# Side-chain swaps in a nanobody designed against a YdhG-like protein

The target is a YdhG-like domain-containing protein from unclassified Bacteroidota: MLGKYNHVDEYMQHLPSWMQPVFNQVRMLLLTFPEVTEKIRYNTPFYDCNGKMMIYFTVFQKTKLVLGFCNGYLLTDDVGILLHNQKQKYIRHWEFMHGAFIQDELLVQYIQQAINVSIHLQQTKHERKTR

The starting nanobody, numbered sequentially rather than by an antibody scheme, is: EVQLVESGGGVVQPGGSLRLSCAASGSDFSEYDLAWYRQAPGKQRELVALIIKEDVFLSADSVKGRFTISRVNAKDTVYLQMNSLRPEDTALYYCYMLYDDGDTEDEYWGQGTLVTVSS

The two are predicted to dock like this:
Amino acid sequence: MLGKYNHVDEYMQHLPSWMQPVFNQVRMLLLTFPEVTEKIRYNTPFYDCNGKMMIYFTVFQKTKLVLGFCNGYLLTDDVGILLHNQKQKYIRHWEFMHGAFIQDELLVQYIQQAINVSIHLQQTKHERKTR
Amino acid sequence: EVQLVESGGGVVQPGGSLRLSCAASGSDFSEYDLAWYRQAPGKQRELVALIIKEDVFLSADSVKGRFTISRVNAKDTVYLQMNSLRPEDTALYYCYMLYDDGDTEDEYWGQGTLVTVSS
Repeated sequence: MLGKYNHVDEYMQHLPSWMQPVFNQVRMLLLTFPEVTEKIRYNTPFYDCNGKMMIYFTVFQKTKLVLGFCNGYLLTDDVGILLHNQKQKYIRHWEFMHGAFIQDELLVQYIQQAINVSIHLQQTKHERKTR
Repeated sequence: EVQLVESGGGVVQPGGSLRLSCAASGSDFSEYDLAWYRQAPGKQRELVALIIKEDVFLSADSVKGRFTISRVNAKDTVYLQMNSLRPEDTALYYCYMLYDDGDTEDEYWGQGTLVTVSS
């Protein structure tokens, strides 16, 4: 592994200063869920559900902190907060820009949906194997 | 055994384009994360672009908008399309594959293909 960061704290400290409190607040919400584990992959923080990739952070041109939902295509997004890069089939992004107001209750709702989707996908795969 | 063979490197002028290819053998290609790394003389190897499984794309800020990673599972091949090349892109470019299912982790590196950007 040629990554520069061994821990998510190191990653956070190298973010633009305005991103650090946003990152920390979202990270703390993610870690309140018992199903979620935090892991560095490719110098990038990932949040797995029962060992499967679910959510990750990335940064776009130091102007946006991005929360990626690996199975975002399956989430209900009535408020229209998830963005879709046309090159990606499954992933949807929640972008935070300078001055972002964190809507904790909405974020928790989307994280819970992501967990439910991940568990459902894992259960259907297991059920096919046992039938 | 898994083997990776890179090709497509060469000498190109600033502003030019190259497409790197990496052919894999001996593996179930679709189950792997795929990446391109590069190493310039006297520098550490750095991640350039990455596909995790089929759909999670990550890339270095220095190449966003200019380099595109793609995969064709039917050909067991990963590509790096490099546009608007700059002298600082000069490096040895390595193909990388990783299988990680939580219990087993296997990684493979190619030997590298040289890209030189100079006028």

All structures and outcomes here are computed, and none has been tested experimentally.

1. What does p.Asp55Glu/p.Tyr96Arg/p.Leu98Phe do to the nanobody? The variant is predicted to be neutral, so the starting design remains the parent sequence. Glu55 still hydrogen-bonds to the backbone of target Lys89 and Tyr90, but lacks the bonds Asp55 makes to Gln88 and Ile91. Arg96 leaves target Tyr42 while Phe98 settles against it, so losses and gains may cancel.

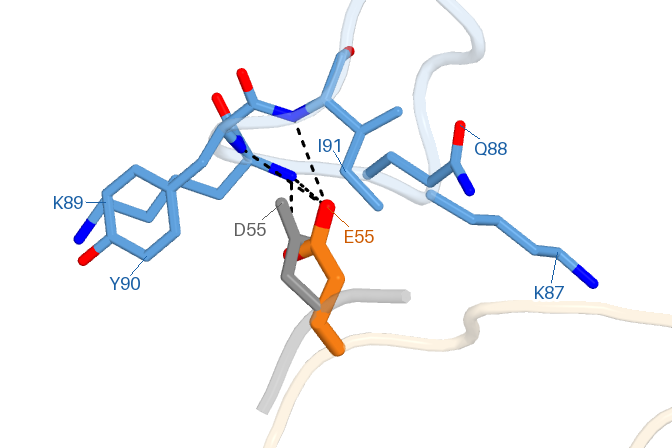
The p.Asp55Glu swap beside target Lys87 to Ile91, with the old side chain gray, the new one orange and target residues blue. Dashes in these pictures mark polar contacts in a single prediction; only those that persist from model to model count as bonds in the text.

2. How does p.Val56Pro/p.Asp100Glu/p.Thr104Tyr fare? Computed binding goes up, and this becomes the parent sequence. Asp100 forms a salt bridge with target Lys39, whereas the longer Glu100 also reaches Arg41. Pro56 trades valine's contacts with target Tyr56 and Ile91 for a backbone hydrogen bond to Gln88, and binder Phe57 now meets target Phe46 and Tyr56. Position 104 makes no lasting contact either way. No swap can be credited alone.

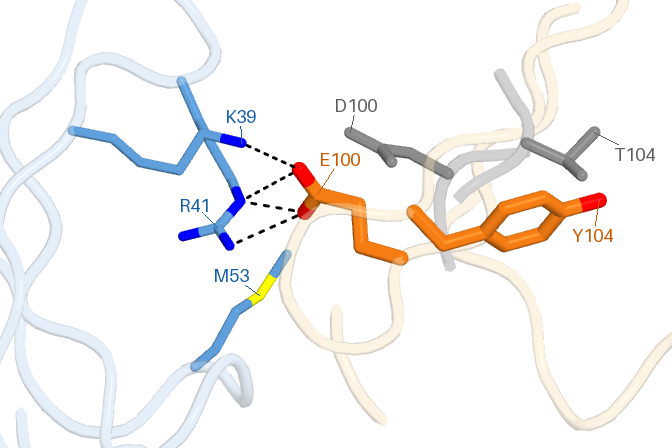
The p.Asp100Glu/p.Thr104Tyr swaps with target Lys39, Arg41 and Met53.

3. What happens with p.Lys53Asp/p.Glu54Asp in CDR2? The variant is predicted to bind much better, and both swaps are kept. Direct contacts explain little: Asp53 only grazes target Tyr90, and Asp54 brushes Lys87 and Lys89 as well as the Tyr90 that Glu54 skims. Binder Phe57, however, gains target Cys70 and Ile91. Replacing a positive charge with a negative one may help the loop settle near those lysines.

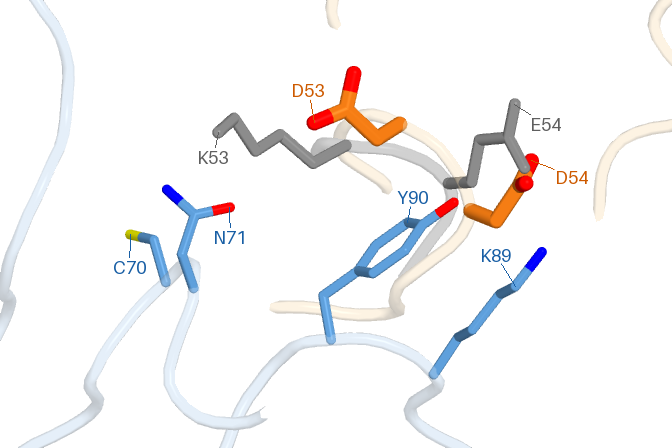
The p.Lys53Asp/p.Glu54Asp swaps with target Cys70, Asn71, Lys89 and Tyr90.

4. What is the effect of p.Asp101Tyr in CDR3? It is computed to be unfavorable and is dropped. Asp101 forms a salt bridge with target Lys52, which the uncharged tyrosine can only lean against. The nanobody shifts, gaining a salt bridge from its Glu31 to target Lys125 but losing the contact between its Phe57 and target Cys70. An acid seems to suit this position better than a ring.

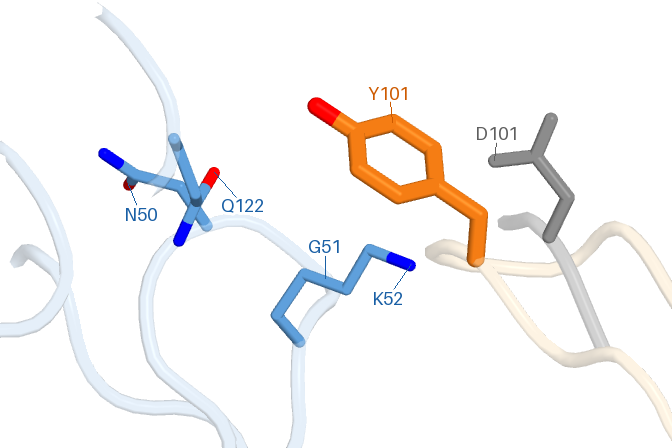
The p.Asp101Tyr swap with target Asn50, Gly51, Lys52 and Gln122.

5. And p.Asp53Gly on its own? Computed binding goes down sharply, so Asp53 stays. Its faint contact with target Tyr90 disappears, and farther away binder Asp33 lets go of target Tyr42, as Phe57 does of Cys70. Glycine removes a charge and adds flexibility, which suggests that Asp53 helps position the loop despite touching so little.

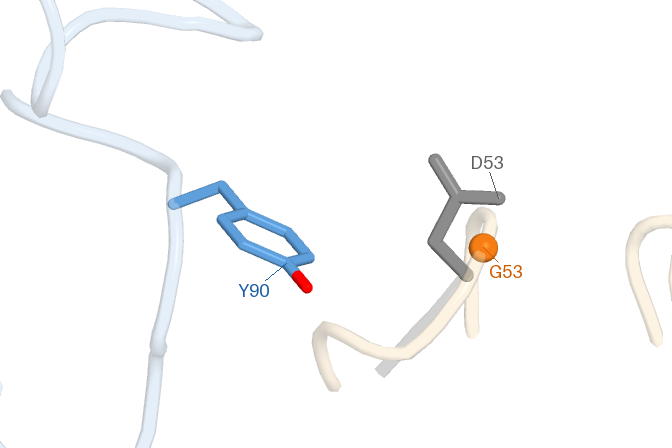
The p.Asp53Gly swap beside target Tyr90.

6. What comes of p.Pro56Ile/p.Phe57Ile/p.Tyr104Glu? The variant is predicted to be strongly deleterious and is discarded. The ring of binder Phe57 sits among target Phe46, Tyr56, Cys70 and Ile91, whereas Ile57 merely grazes Gln88. Ile56 takes over part of that hydrophobic patch but lacks Pro56's hydrogen bond to Gln88. Position 104 stays out of contact, and binder Glu100 loses its bridge to target Arg41. An aliphatic side chain may replace the ring poorly, though the swaps are not separated.

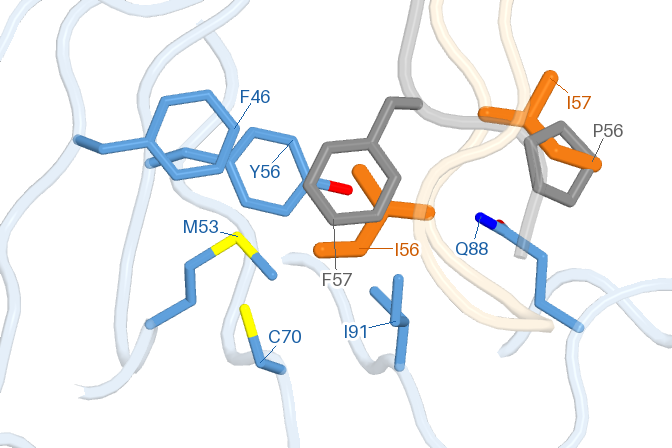
The p.Pro56Ile/p.Phe57Ile swaps near target Phe46, Tyr56, Cys70 and Ile91, with the old binder laid onto the new pose.

7. How does the nanobody respond to p.Asp33Ile/p.Leu50Ile/p.Glu100Tyr? It is predicted to bind far worse, with no reliable placement on the target, and the parent sequence stands. In the parent, Asp33 hydrogen-bonds to target Tyr42, Leu50 rests against that ring, and Glu100 pairs with target Lys39 and Arg41. Isoleucine cannot make the side-chain hydrogen bond, nor tyrosine the salt bridges, so losing both acids is a plausible cause.

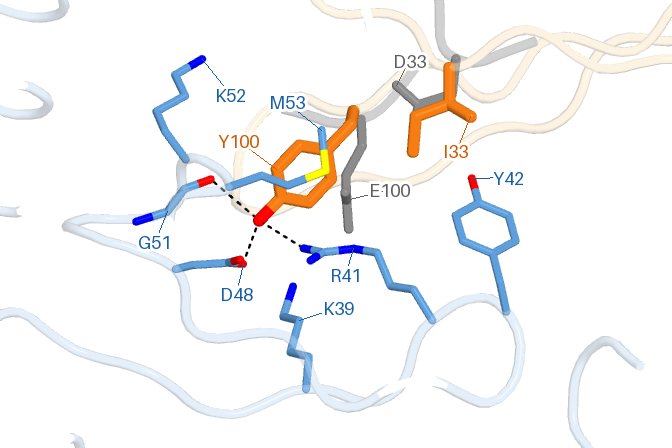
The p.Asp33Ile/p.Glu100Tyr swaps with target residues including Lys39, Arg41 and Tyr42.

8. What about two methionines, p.Asp33Met/p.Leu98Met? The pair is computed to be highly unfavorable and is not kept. Met33 lies against target Met53 instead of hydrogen-bonding to Tyr42, while Met98 makes fuller contact with Tyr42 than Leu98 does. As in variant 7, a hydrophobic residue replaces Asp33, which hints that the polar bond is worth more than extra packing.

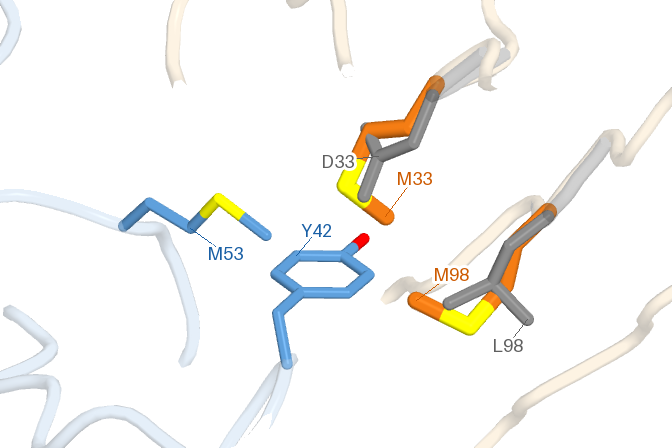
The p.Asp33Met/p.Leu98Met swaps with target Tyr42 and Met53.

9. Where does p.Asp55Thr/p.Glu105Ile lead? Computed binding falls steeply, no dependable complex emerges, and the swaps are dropped. In the parent sequence, Asp55 hydrogen-bonds to the backbone of target Lys89, Tyr90 and Ile91, while Glu105 only skims Lys39. A carboxylate is well suited to gathering a loop's backbone NH groups, and the shorter, neutral threonine probably cannot do the same.

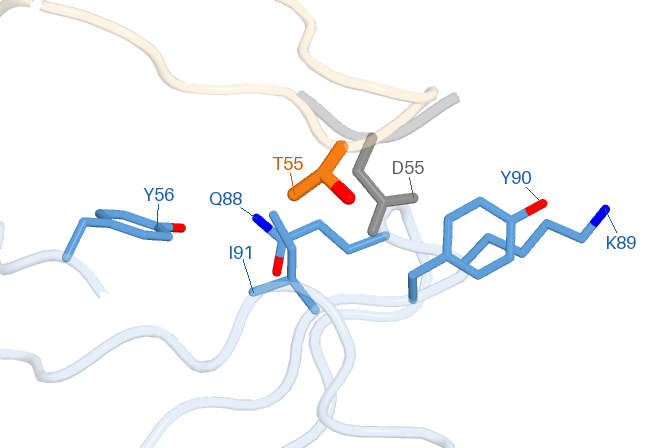
The p.Asp55Thr swap near target Tyr56 and Gln88 to Ile91, with the variant laid onto the earlier design's pose.

10. What does p.Leu50Tyr/p.Asp55Glu bring? It is predicted to be strongly deleterious, leaving the nanobody's position uncertain, and is set aside. Glu55 is tolerated in variant 1, so suspicion falls on Tyr50, which may be too bulky for Leu50's place against target Tyr42. CDR2 has changed since then, however, and glutamate may no longer fit the target's Lys89 to Ile91 backbone.

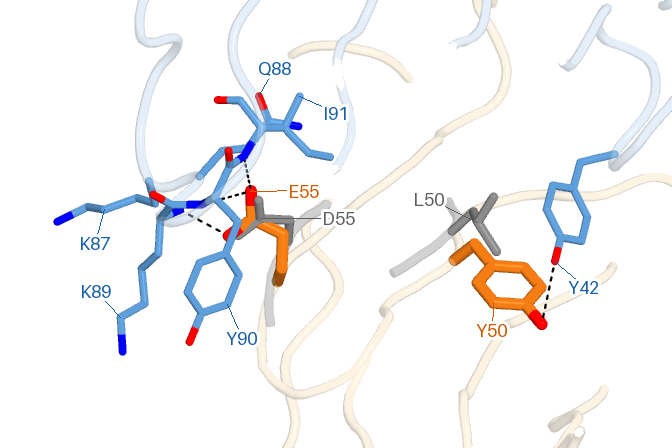
The p.Leu50Tyr/p.Asp55Glu swaps with target Tyr42 and Lys87 to Ile91.

11. How do things change with p.Ile52Phe/p.Asp101Val? The variant is predicted to bind much worse, so the parent sequence is retained. Phe52 touches target Met53, just as Ile52 does. Val101 gives up the salt bridge to target Lys52 and rests near Gly51, while binder Asp33 and Pro56 lose packing against target Tyr42 and Gln88. Removing the acid echoes variant 4, but the larger residue at 52 may contribute too.

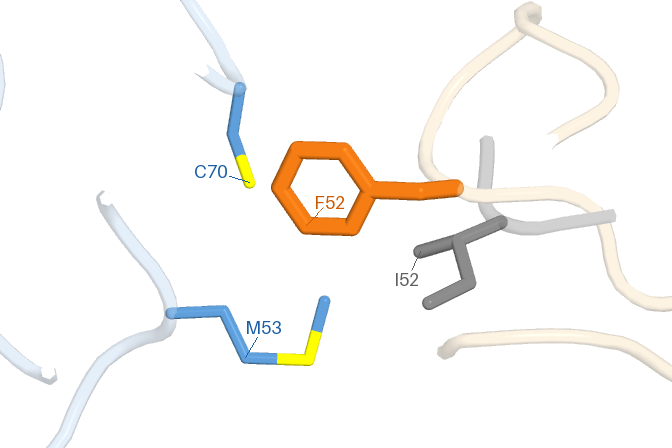
The p.Ile52Phe swap with target Met53 and Cys70.

12. What follows from p.Asp55Gly/p.Gly102Ser? Computed binding goes down a long way, without a trustworthy bound structure, and neither swap is kept. In the parent sequence, Gly102 makes only glancing contact with target Lys39. The likelier cause is Gly55, which has no side chain to hold the backbone of target Lys89 to Ile91.

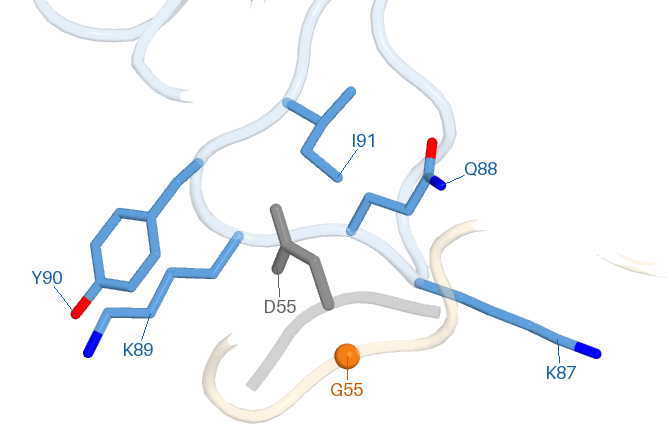
The p.Asp55Gly swap beside target Lys87 to Ile91.

13. What difference does p.Glu107Asp make? It is predicted to be beneficial and joins the parent sequence. Glu107 only brushes target Met1, whereas Asp107 hydrogen-bonds to its backbone, as binder Tyr96 now does too. The charge is unchanged, so the shorter side chain probably fits better beside the target's N-terminus.

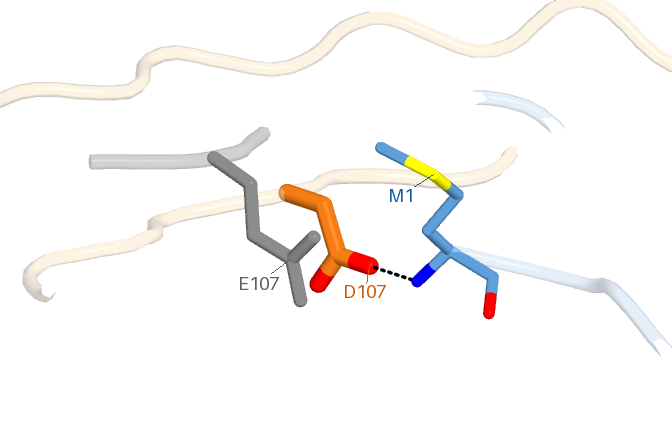
The p.Glu107Asp swap beside target Met1.

14. How does p.Ile52Ala/p.Asp55Lys turn out? The variant is computed to be very unfavorable, cannot be placed with confidence, and is discarded. Alanine offers less surface than Ile52 does to target Met53. Lysine cannot accept the hydrogen bonds that Asp55 takes from the target backbone, and it brings a positive charge near target Lys89. Either swap could be responsible.

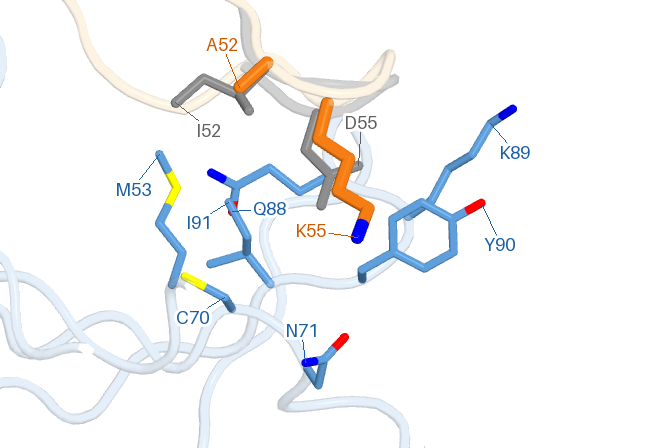
The p.Ile52Ala/p.Asp55Lys swaps near target Met53, Cys70 and Gln88 to Ile91, with the variant laid onto the earlier design's pose.

15. What is the result of p.Ser30Phe/p.Leu58Asp? The variant is predicted to bind worse and is not carried forward. Position 30 has no stable contact before or after. Binder Leu58 nestles against target Thr44 and Tyr56, but Asp58 only grazes Phe60 and Asn85. The nanobody shifts, and its Asp33 leaves target Tyr42. A charge is probably a poor match for the surface that leucine covers.

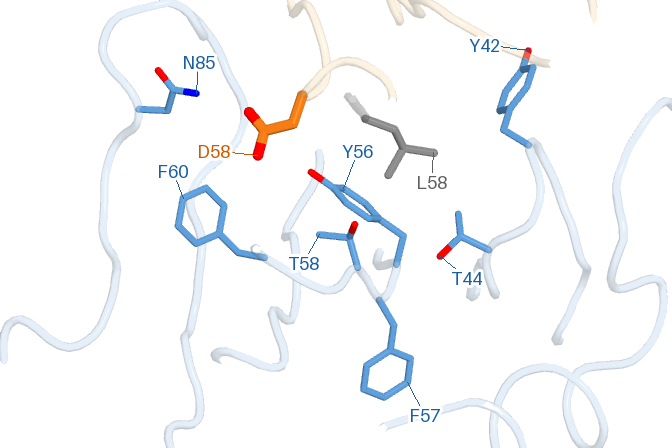
The p.Leu58Asp swap with target residues including Thr44, Tyr56, Phe60 and Asn85.

16. What does p.Phe57Tyr/p.Asp101Glu do? Computed binding goes up, and both swaps are kept. Tyr57 retains the ring contacts with target Phe46, Tyr56, Cys70 and Ile91, though not Phe57's backbone hydrogen bond to Tyr56. Position 101 has no steady contact in the current parent sequence or in this variant. Binder Glu105 gains a salt bridge to target Lys39, while Tyr96 loses Met1. The new bridge may help, but the contacts do not show which swap matters.

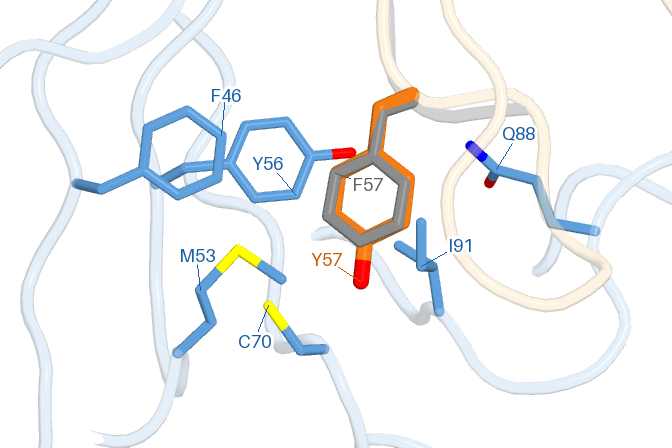
The p.Phe57Tyr swap with target Phe46, Met53, Tyr56, Cys70, Gln88 and Ile91.

Variant 16 is the best design overall, with a confidently modelled interface and far better predicted binding than the start. It carries p.Lys53Asp/p.Glu54Asp/p.Val56Pro/p.Phe57Tyr/p.Asp100Glu/p.Asp101Glu/p.Thr104Tyr/p.Glu107Asp.

Its sequence is: EVQLVESGGGVVQPGGSLRLSCAASGSDFSEYDLAWYRQAPGKQRELVALIIDDDPYLSADSVKGRFTISRVNAKDTVYLQMNSLRPEDTALYYCYMLYEEGDYEDDYWGQGTLVTVSS

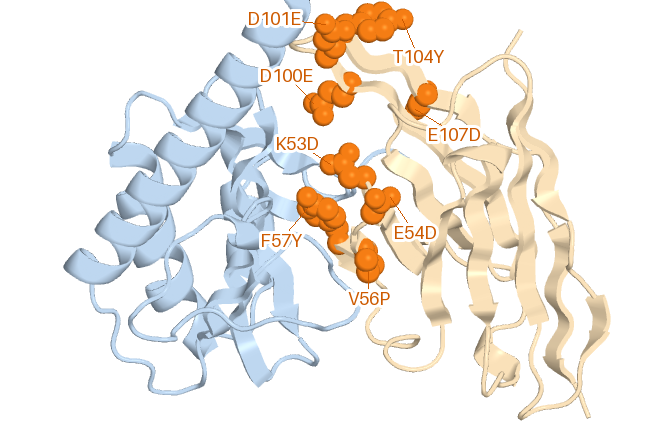
The final complex, with the target pale blue, the binder pale orange and side chains that differ from the start as orange spheres.

For this target, the predictions favor an interface centered on CDR2. Binder Asp55 holds the backbone of target Lys89 to Ile91, with Pro56 beside Gln88. An aromatic ring at binder position 57 covers target Phe46, Tyr56, Cys70 and Ile91, flanked by the aliphatic Ile52 and Leu58. Target Tyr42 takes a hydrogen bond with binder Asp33 and hydrophobic contact from Leu50 and Leu98.

Around this core, the predictions favor acids: binder Glu100 for target Lys39 and Arg41, and Glu105 for Lys39. Single swaps also support Asp53, Asp107 and an acid over tyrosine at 101, although none is a firm contact in the final model.

They argue against a neutral or positive residue at binder position 55, glycine at 53, hydrophobic residues at 33 or 101, a charge at 58, loss of the ring at 57, and changes of size at 50 or 52. Most of these warnings come from combined swaps, so the blame on any one position remains an inference.